# Nanobody designs against a Pseudomonas DUF7673 protein

The target was a DUF7673 domain-containing protein from Pseudomonas.

Target sequence: MAKGVKPAPLREIDIDDDVLSCLNQLVAAAISGTQSAEPVAAFLMAWHDAERHGGFDFSELPRMQPAARQAAVKLFGWLSENPVTPGDLGLDIIFQAIGTRWAY

Starting nanobody, numbered sequentially rather than by an antibody scheme: QVQLVESGGGLVQAGGSLRLSCAASGFIFEILVVRWYRQAPGKEREWVAAIDSDSGRTYYADSVKGRFTISRDNAKNTVYLQMNSLKPEDTAVYYCNVLDLTEDLQIKMYWGQGTQVTVSA

This is the structural model for those sequences.
């Protein structure tokens, strides 16, 4: 039985500077022209809307630069305690743009 | 860059009402989610309410549900917190908060300066 699950996390979220920095690193990587961009975008899109974009394939991790992998781990750890979507944070504009860039 | 200015605080008797405003300016990208927090002296900051303008949904802390109403005037880029049936426990500095994108596409958190609400018994 899950315990400590907070309802409606949009309501109490104070994203700390370290997690925000990690999120910004991932967004920057996802919109970059580097080979890291595609697997980072897939990671972010799985968080944004996995029903539409699919889940994140762990076999993609070697394609991500080490810094991107570390940022993803930090963000995921924070999400384990703060189960929010990008929309809950007010970030749909940039996440929709990432999704559009990688749709084809 | 984003600037948030809260207003509408003041001194009111218990049972009274106040309407707080959070006016946003300087944004480059549309602000989609606005949150209200409050902090009483010697206490941790607590969340009060939120509005998601994209979905139109509103959210409230249990302690204010049924008494407070959050709304938005899109034409003025202003969010309101209507506070009714005020109690002494509502005494606090009230802050609005947003996450928004800078021109360089960095996500940044912004806070207003706060507005004092004092509810006398």
């Amino acid at each position: 039985m899950a315990k400590g699950v907070k309802p409606a996390p949009l309501r109490e979220i104070d994203i700390d500077d370290d997690v925000l920095s990690c999120l910004n690193q991932l967004v920057a990587a996802a919109i970059s022209g580097t080979q890291s961009a595609e697997p980072v975008a897939a990671f972010l899109m799985a968080w944004h809307d996995a029903e539409r974009h699919g889940g994140f394939d762990f076999s993609e991790l070697p394609r991500m630069q080490p810094a991107a992998r570390q940022a993803a781990v930090k963000l995921f750890g924070w999400l384990s305690e703060n189960p929010v979507t990008p929309g809950d944070l007010g970030l749909d504009i940039i996440f929709q743009a990432i999704g559009t860039r990688w749709a084809y | 860059q984003v600037q948030l200015v809260e207003s509408g605080g003041g001194l009111v008797q218990a049972g009274g009402s106040l309407r707080l405003s959070c006016a946003a300016s300087g944004f480059i990208f549309e602000i989609l989610v606005v949150r209200w927090y409050r902090q009483a002296p010697g206490k941790e900051r607590e969340w009060v309410a939120a509005i998601d303008s994209d979905s139109g949904r509103t959210y409230y802390a249990d302690s204010v549900k049924g008494r407070f109403t959050i709304s938005r005037d899109n034409a003025k880029n202003t969010v309101y917190l209507q506070m009714n049936s005020l109690k002494p426990e509502d005494t606090a500095v009230y802050y609005c908060n947003v996450l928004d994108l800078t021109e360089d596409l960095q996500i940044k958190m912004y806070w207003g300066q706060g507005t004092q609400v004092t509810v006398s018994a």

All structures and binding effects here were computed, not measured.

Design 1. Leu99Ile + Leu105Met + Ile107Lys altered three CDR3 residues, which had packed on target Leu89, Ile31 and the Leu20/Leu23/Leu91 cluster, respectively. The design was predicted to bind far worse than the start. No reliable pose emerged; burying a lysine's charge among leucines was a plausible cause.

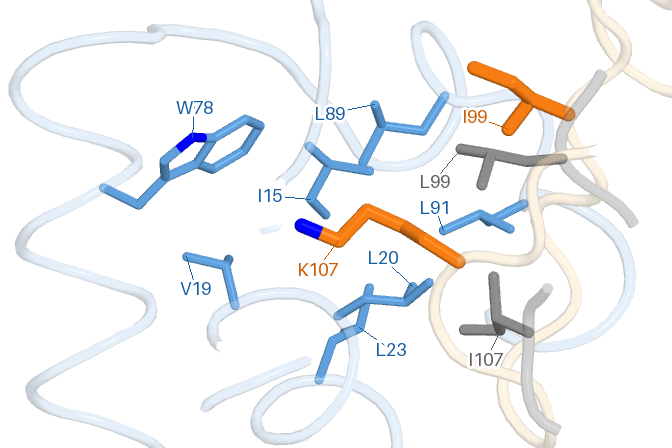
Ile107Lys and Leu99Ile overlaid on the earlier pose near target Leu20, Leu23 and Leu89, with old side chains gray, new ones orange and target residues blue. These views use one predicted model apiece and draw its polar contacts as dashes; the text counts only contacts that most of the models share.

Design 2. In Val33Ile + Tyr59Leu + Leu99Ala + Leu105Ser, CDR1 Val33 had lain against target Gly90, CDR2 Tyr59 against Arg11, and the CDR3 leucines against Leu89 and Ile31. This was a far poorer predicted binder. It could not be placed confidently, perhaps because alanine and serine offered too little nonpolar surface.

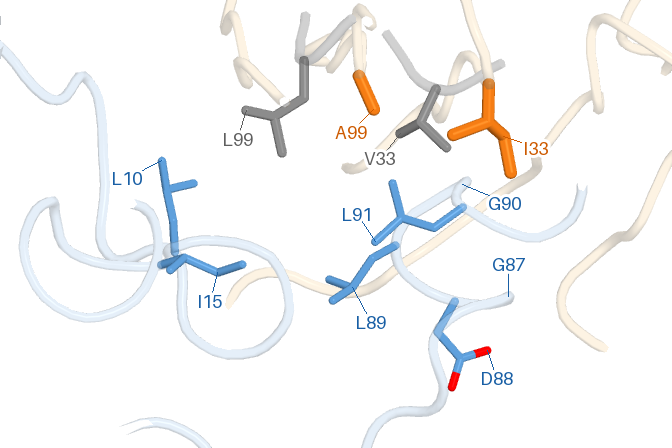
Val33Ile and Leu99Ala near target Ile15, Leu89 and Gly90.

Design 3. Leu32Tyr + Asp54Asn + Tyr59Trp changed CDR1 and CDR2. Leu32 had covered target Gly90 and Ile93, Asp54 had sat near the like-charged target Asp92, and Tyr59 had met target Arg11. By the score, it was far inferior. Tyr32 kept only Ile93, Asn54 made no lasting contact, and Trp59 moved to target Pro9 and Leu10. Lost packing may have outweighed any relief of repulsion.

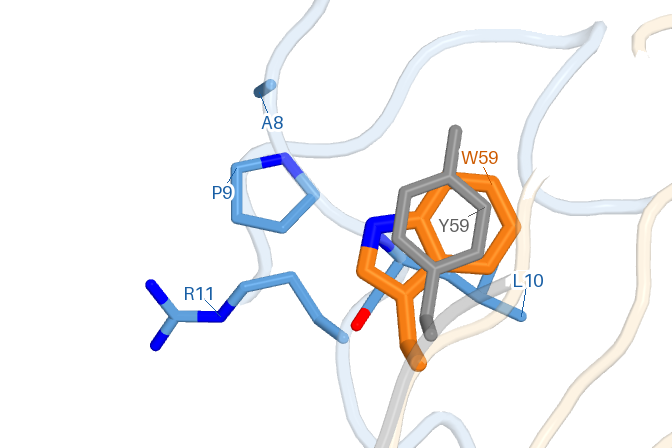
Tyr59Trp near target Pro9, Leu10 and Arg11.

Design 4. Leu32Ser + Asp54Asn + Ile107His replaced the residues beside target Gly90/Ile93, Asp92 and the leucine cluster. Predicted binding was far worse. The pose was uncertain, plausibly because two hydrophobic contacts had turned polar.

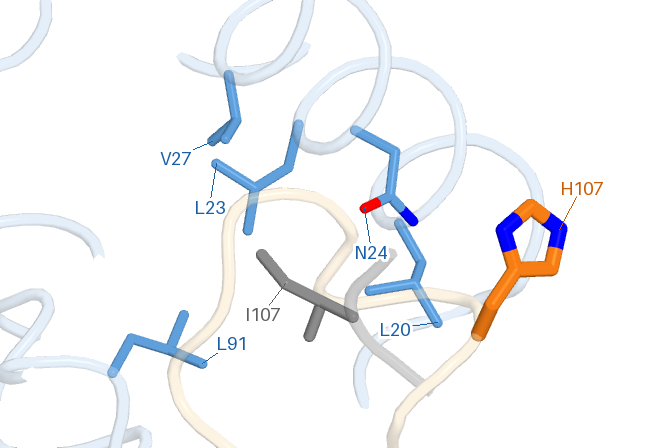
Ile107His overlaid on the earlier pose near target Leu20, Leu23 and Leu91.

Design 5. Before Asp52Glu + Asp54Glu + Leu105His, the CDR2 aspartates had grazed target Gly87 and neighbored Asp92, while Leu105 had packed on target Ile31. The design was inferior by the score. His105 kept Ile31 and Glu54 reached target Ile93, but the pose shifted, and binder Leu32, Trp47 and Tyr59 each lost a contact. A carboxylate probably made a poor substitute for Leu32 against Ile93.

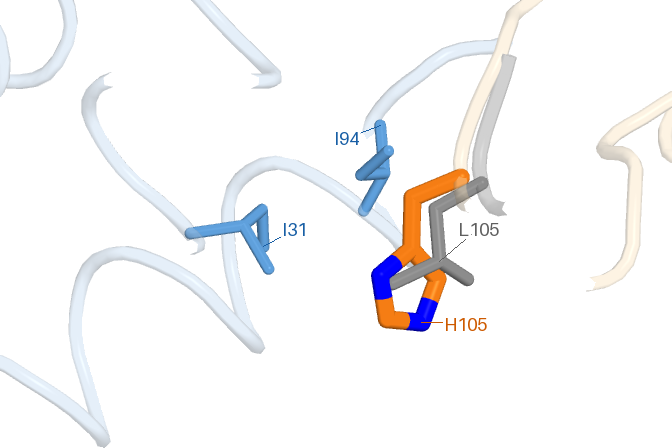
Leu105His near target Ile31 and Ile94.

Design 6. Ile28Leu + Leu105Trp + Gln106Val involved a CDR1 residue with no steady contact, the leucine on target Ile31, and a glutamine brushing target Asn24. It was predicted to bind better than the start and became the best design so far. Trp105 spanned target Val27, Ile31 and Ala97, while the other two mutations added no contacts. Binder Ile107 gained target Ile94, and Asp54 left target Asp92. The broad indole likely helped by covering more hydrophobic helix surface.

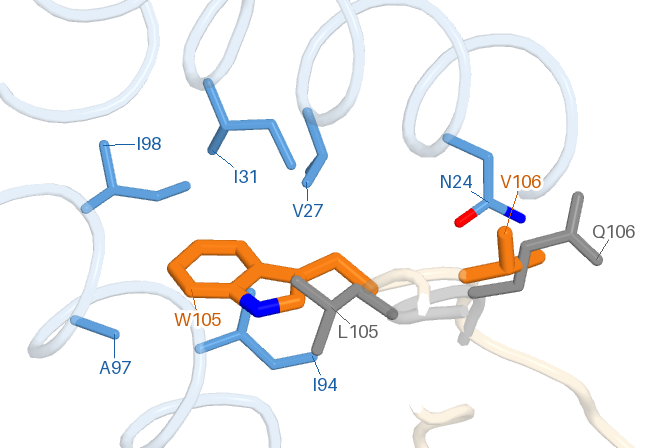
Leu105Trp and Gln106Val near target Asn24, Val27, Ile31 and Ala97.

Design 7. Glu30Leu + Val33Ser + Asp52Val came next. In CDR1, Glu30 had skimmed target Ile93 and Val33 target Arg11; CDR2 Asp52 had formed a salt bridge with Arg11. Superior by the score, this became the best design so far. In a shifted pose, Leu30 packed on Ile93, Ser33 hydrogen-bonded to the target Leu89 backbone, and Val52 met target Gly90. Framework Tyr37 and Trp47 gained target Asp14 and Ile13. The closer fit apparently outweighed losing the salt bridges of binder Asp52 and Arg45.

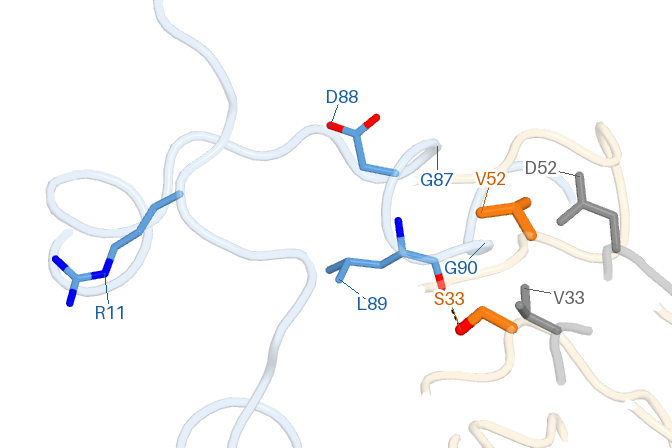
Asp52Val and Val33Ser near target Arg11, Leu89 and Gly90.

Design 8. With Leu30His + Trp105Met + Val106Glu + Ile107Met, the outgoing residues had touched target Ile93, Ile31/Ile94/Ala97, Asn24 (faintly) and Leu20/Leu23/Ile94, respectively. The result was a poorer predicted binder than design 7. Met107 preserved its predecessor's contacts, but Met105 missed Ala97 and binder Ser33 lost its hydrogen bond. Thinner hydrophobic coverage may have contributed.

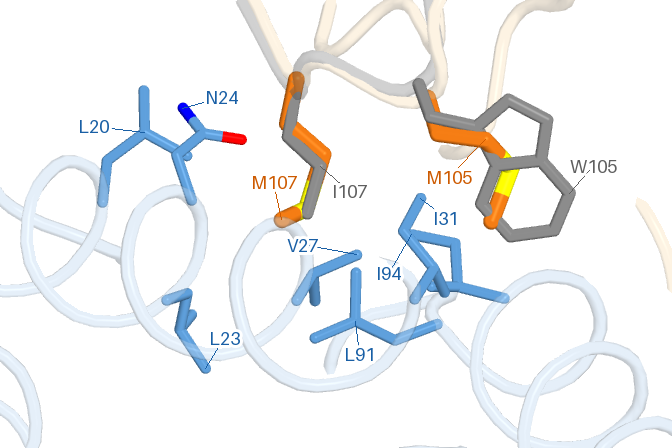
Ile107Met and Trp105Met near target Leu20, Leu23, Ile31 and Ile94.

Design 9. Leu30Arg + Tyr59Asn + Leu101Tyr + Ile107Gln exchanged residues on target Ile93, Ile13/Asp88, Ile94 and Leu20/Leu23/Ile94, respectively; Tyr59 had also hydrogen-bonded to Asp88. It scored as far inferior to design 7. No dependable pose was found, probably because several nonpolar patches received polar partners at once.

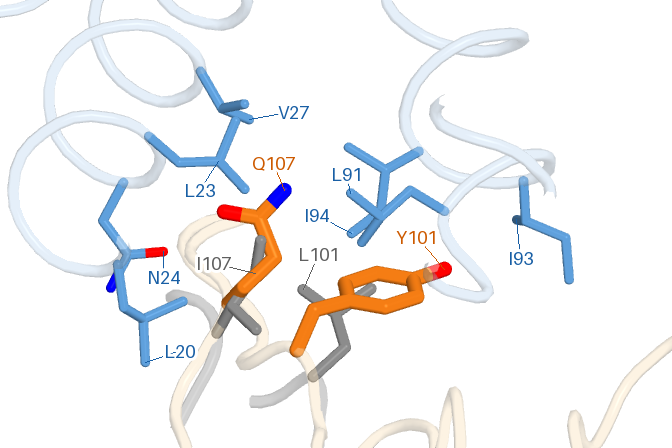
Ile107Gln and Leu101Tyr near target Leu20, Leu23 and Ile94.

Design 10. Leu32Thr + Leu101Val + Ile107Ser shortened a CDR1 residue loosely touching target Gly90, Leu91, Ile93 and Ile94, and two CDR3 residues packed on Ile94. Binding was predicted to be far worse. Thr32 bonded to the target Leu89 backbone and Val101 held Ile94. Ser107 kept target Leu20 and the backbone bond to Asn24 but lost Leu23 and Ile94, suggesting that this bond could not stand in for side-chain packing.

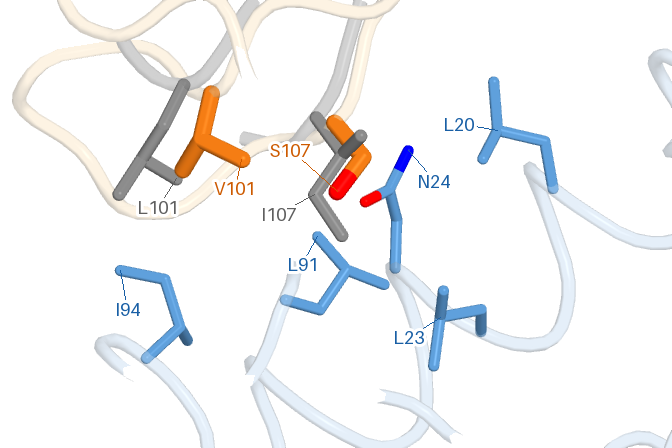
Ile107Ser and Leu101Val near target Leu20, Leu23, Asn24 and Ile94.

Design 11. Val52Pro + Leu101Tyr + Ile107Leu altered the contacts with target Gly90, Ile94 and Leu20/Leu23/Ile94. The design was a far poorer predicted binder. Without a trustworthy pose the cause stayed unclear: proline could have distorted CDR2, tyrosine could have crowded Ile94, or leucine's different branching could have fitted badly.

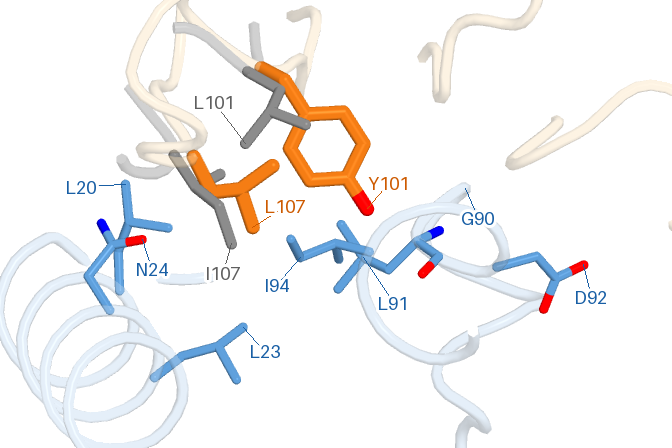
Ile107Leu and Leu101Tyr near target Leu20, Leu23 and Ile94.

Design 12. Arg35Trp + Leu99Arg + Val106Gly replaced a CDR1 arginine grazing target Ile13 and Asp14, a leucine packed on target Ile15, and a valine brushing target Asn24. The score placed it far below design 7. Trp35 reached target Leu89, but Arg99 scarcely met Ile15, and binder Leu30, Ser33 and Ala50 lost contacts. Added bulk and a charge beside Ile15 probably disturbed the fit.

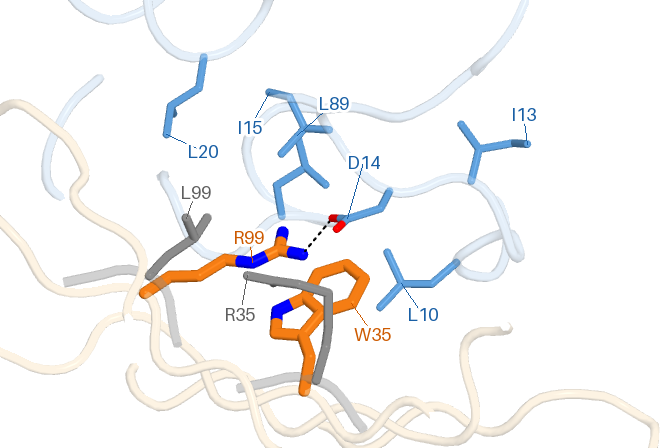
Arg35Trp and Leu99Arg near target Ile13, Asp14, Ile15 and Leu89.

Design 13. For Ser33Arg + Arg35Pro + Val52Arg + Ile107Met, the old partners were the target's Leu89 backbone, Ile13/Asp14 (lightly), Gly90 and Leu20/Leu23/Ile94. It was predicted to bind far worse. Arg33 kept the backbone bond and Arg52 formed a salt bridge with target Glu12, but the pose moved, and binder Trp47, Ala50 and Tyr59 all left Ile13. New polar contacts seemingly did not repay that loss.

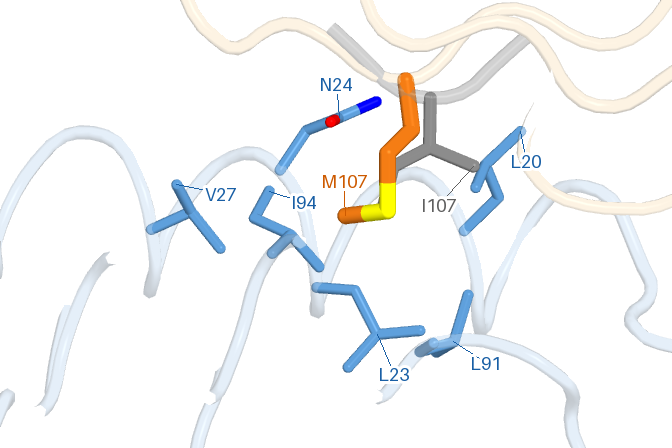
Ile107Met near target Leu20, Leu23, Asn24 and Ile94.

Design 14. Leu32Asn + Ser33Gly + Ala50Ser + Leu99Met changed residues that had skimmed the target around Gly90, bonded to its Leu89 backbone, and packed on its Ile13 and Ile15. By the score, it was inferior. Asn32 met target Ile94 and Met99 added Leu91, but Gly33 lost the hydrogen bond and CDR2 Ser50 only grazed Ile13. Those two small contacts may have mattered more than the gains.

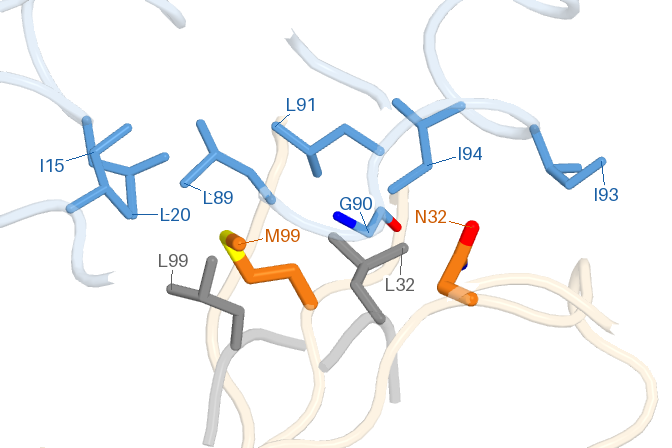
Leu99Met and Leu32Asn near target Ile15, Leu91 and Ile94.

Design 15. In Leu32Gly + Asp54Phe + Leu101Trp + Ile107Asn, the first two residues had lightly touched the target's Gly90–Ile94 stretch, and the last two had packed on Ile94. This was a far poorer predicted binder than design 7. No convincing pose formed; a polar residue at 107 and crowding at 101 were both plausible causes.

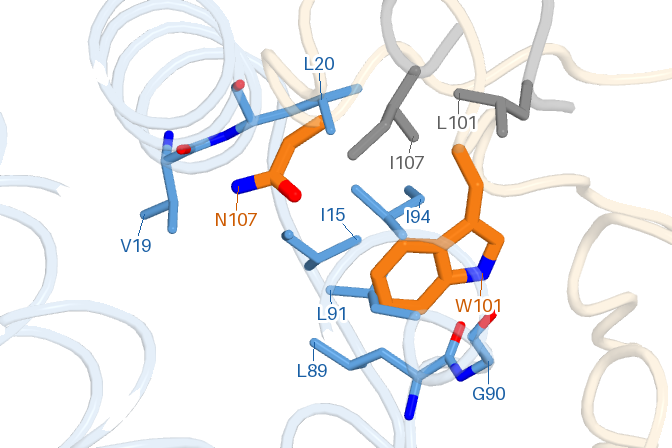
Ile107Asn and Leu101Trp overlaid on the earlier pose near target Leu20, Leu91 and Ile94.

Design 16. Ile31Thr + Val34Ser + Lys108Leu + Met109Lys changed two CDR1 residues without steady contacts, CDR3 Lys108, which had grazed target Leu20, and Met109, which had lain against target Asp17. It was predicted to bind better than design 7 and became the best design so far. Lys109 formed salt bridges with target Asp14 and Asp17 and bonded to the Ile15 backbone, while binder Arg35 also paired with Asp14. The other three mutated residues made no steady contact, so charge matching was the likeliest explanation.

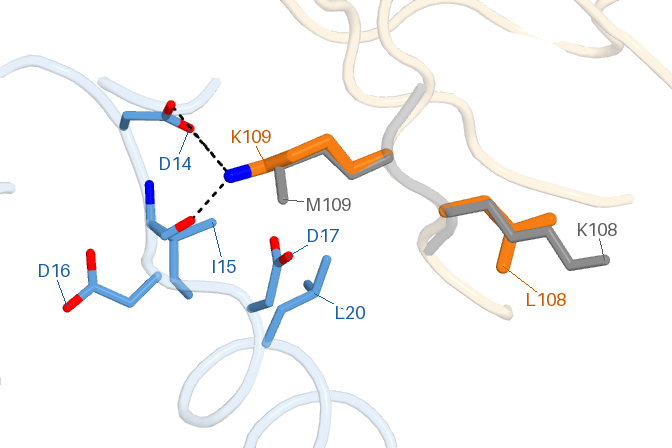
Met109Lys and Lys108Leu near target Asp14, Ile15, Asp17 and Leu20.

Design 16, carrying the mutations of designs 6, 7 and 16, was the best overall, with a confidently modelled interface and far better predicted binding than the start.

Final sequence: QVQLVESGGGLVQAGGSLRLSCAASGFLFLTLSSRWYRQAPGKEREWVAAIVSDSGRTYYADSVKGRFTISRDNAKNTVYLQMNSLKPEDTAVYYCNVLDLTEDWVILKYWGQGTQVTVSA

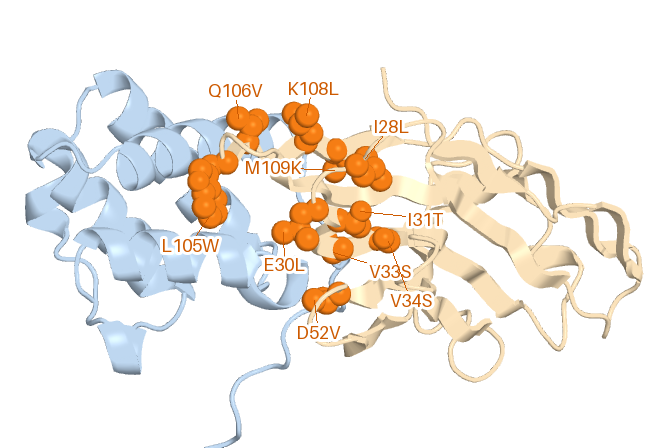
The final complex, with the target pale blue, the binder pale orange and side chains differing from the start as orange spheres.

Because mutations always came in groups, individual preferences remained inferences. On the target's helices, the predictions favored hydrophobic side chains: binder Ile107 on Leu20, Leu23 and Ile94, with its backbone bonded to Asn24; Trp105 across Ile31, Ile94 and Ala97; Leu101 on Ile94; and Leu30 on Ile93.

Along the target's Ile13–Asp17 stretch, they favored positive charge from binder Arg35 and Lys109 at the aspartates, supported by hydrogen bonds from Tyr37 and Asn97 to Asp14. The intervening isoleucines took nonpolar partners, with binder Trp47, Ala50 and Tyr59 on Ile13 and Leu99 on Ile15. Around target Asp88–Gly90, the favored arrangement had binder Ser33 bonded to the Leu89 backbone, Leu32 on Gly90, and Val52, Arg57 and Tyr59 meeting Asp88 through packing, a salt bridge and a hydrogen bond.

The predictions disfavored polar or charged residues facing the hydrophobic patches, aromatics at binder position 101, and changes that uncovered target Ile13. Every design that replaced binder Leu32, Tyr59, Leu99, Leu101 or Ile107 was a poorer predicted binder, even when the replacement was chemically similar.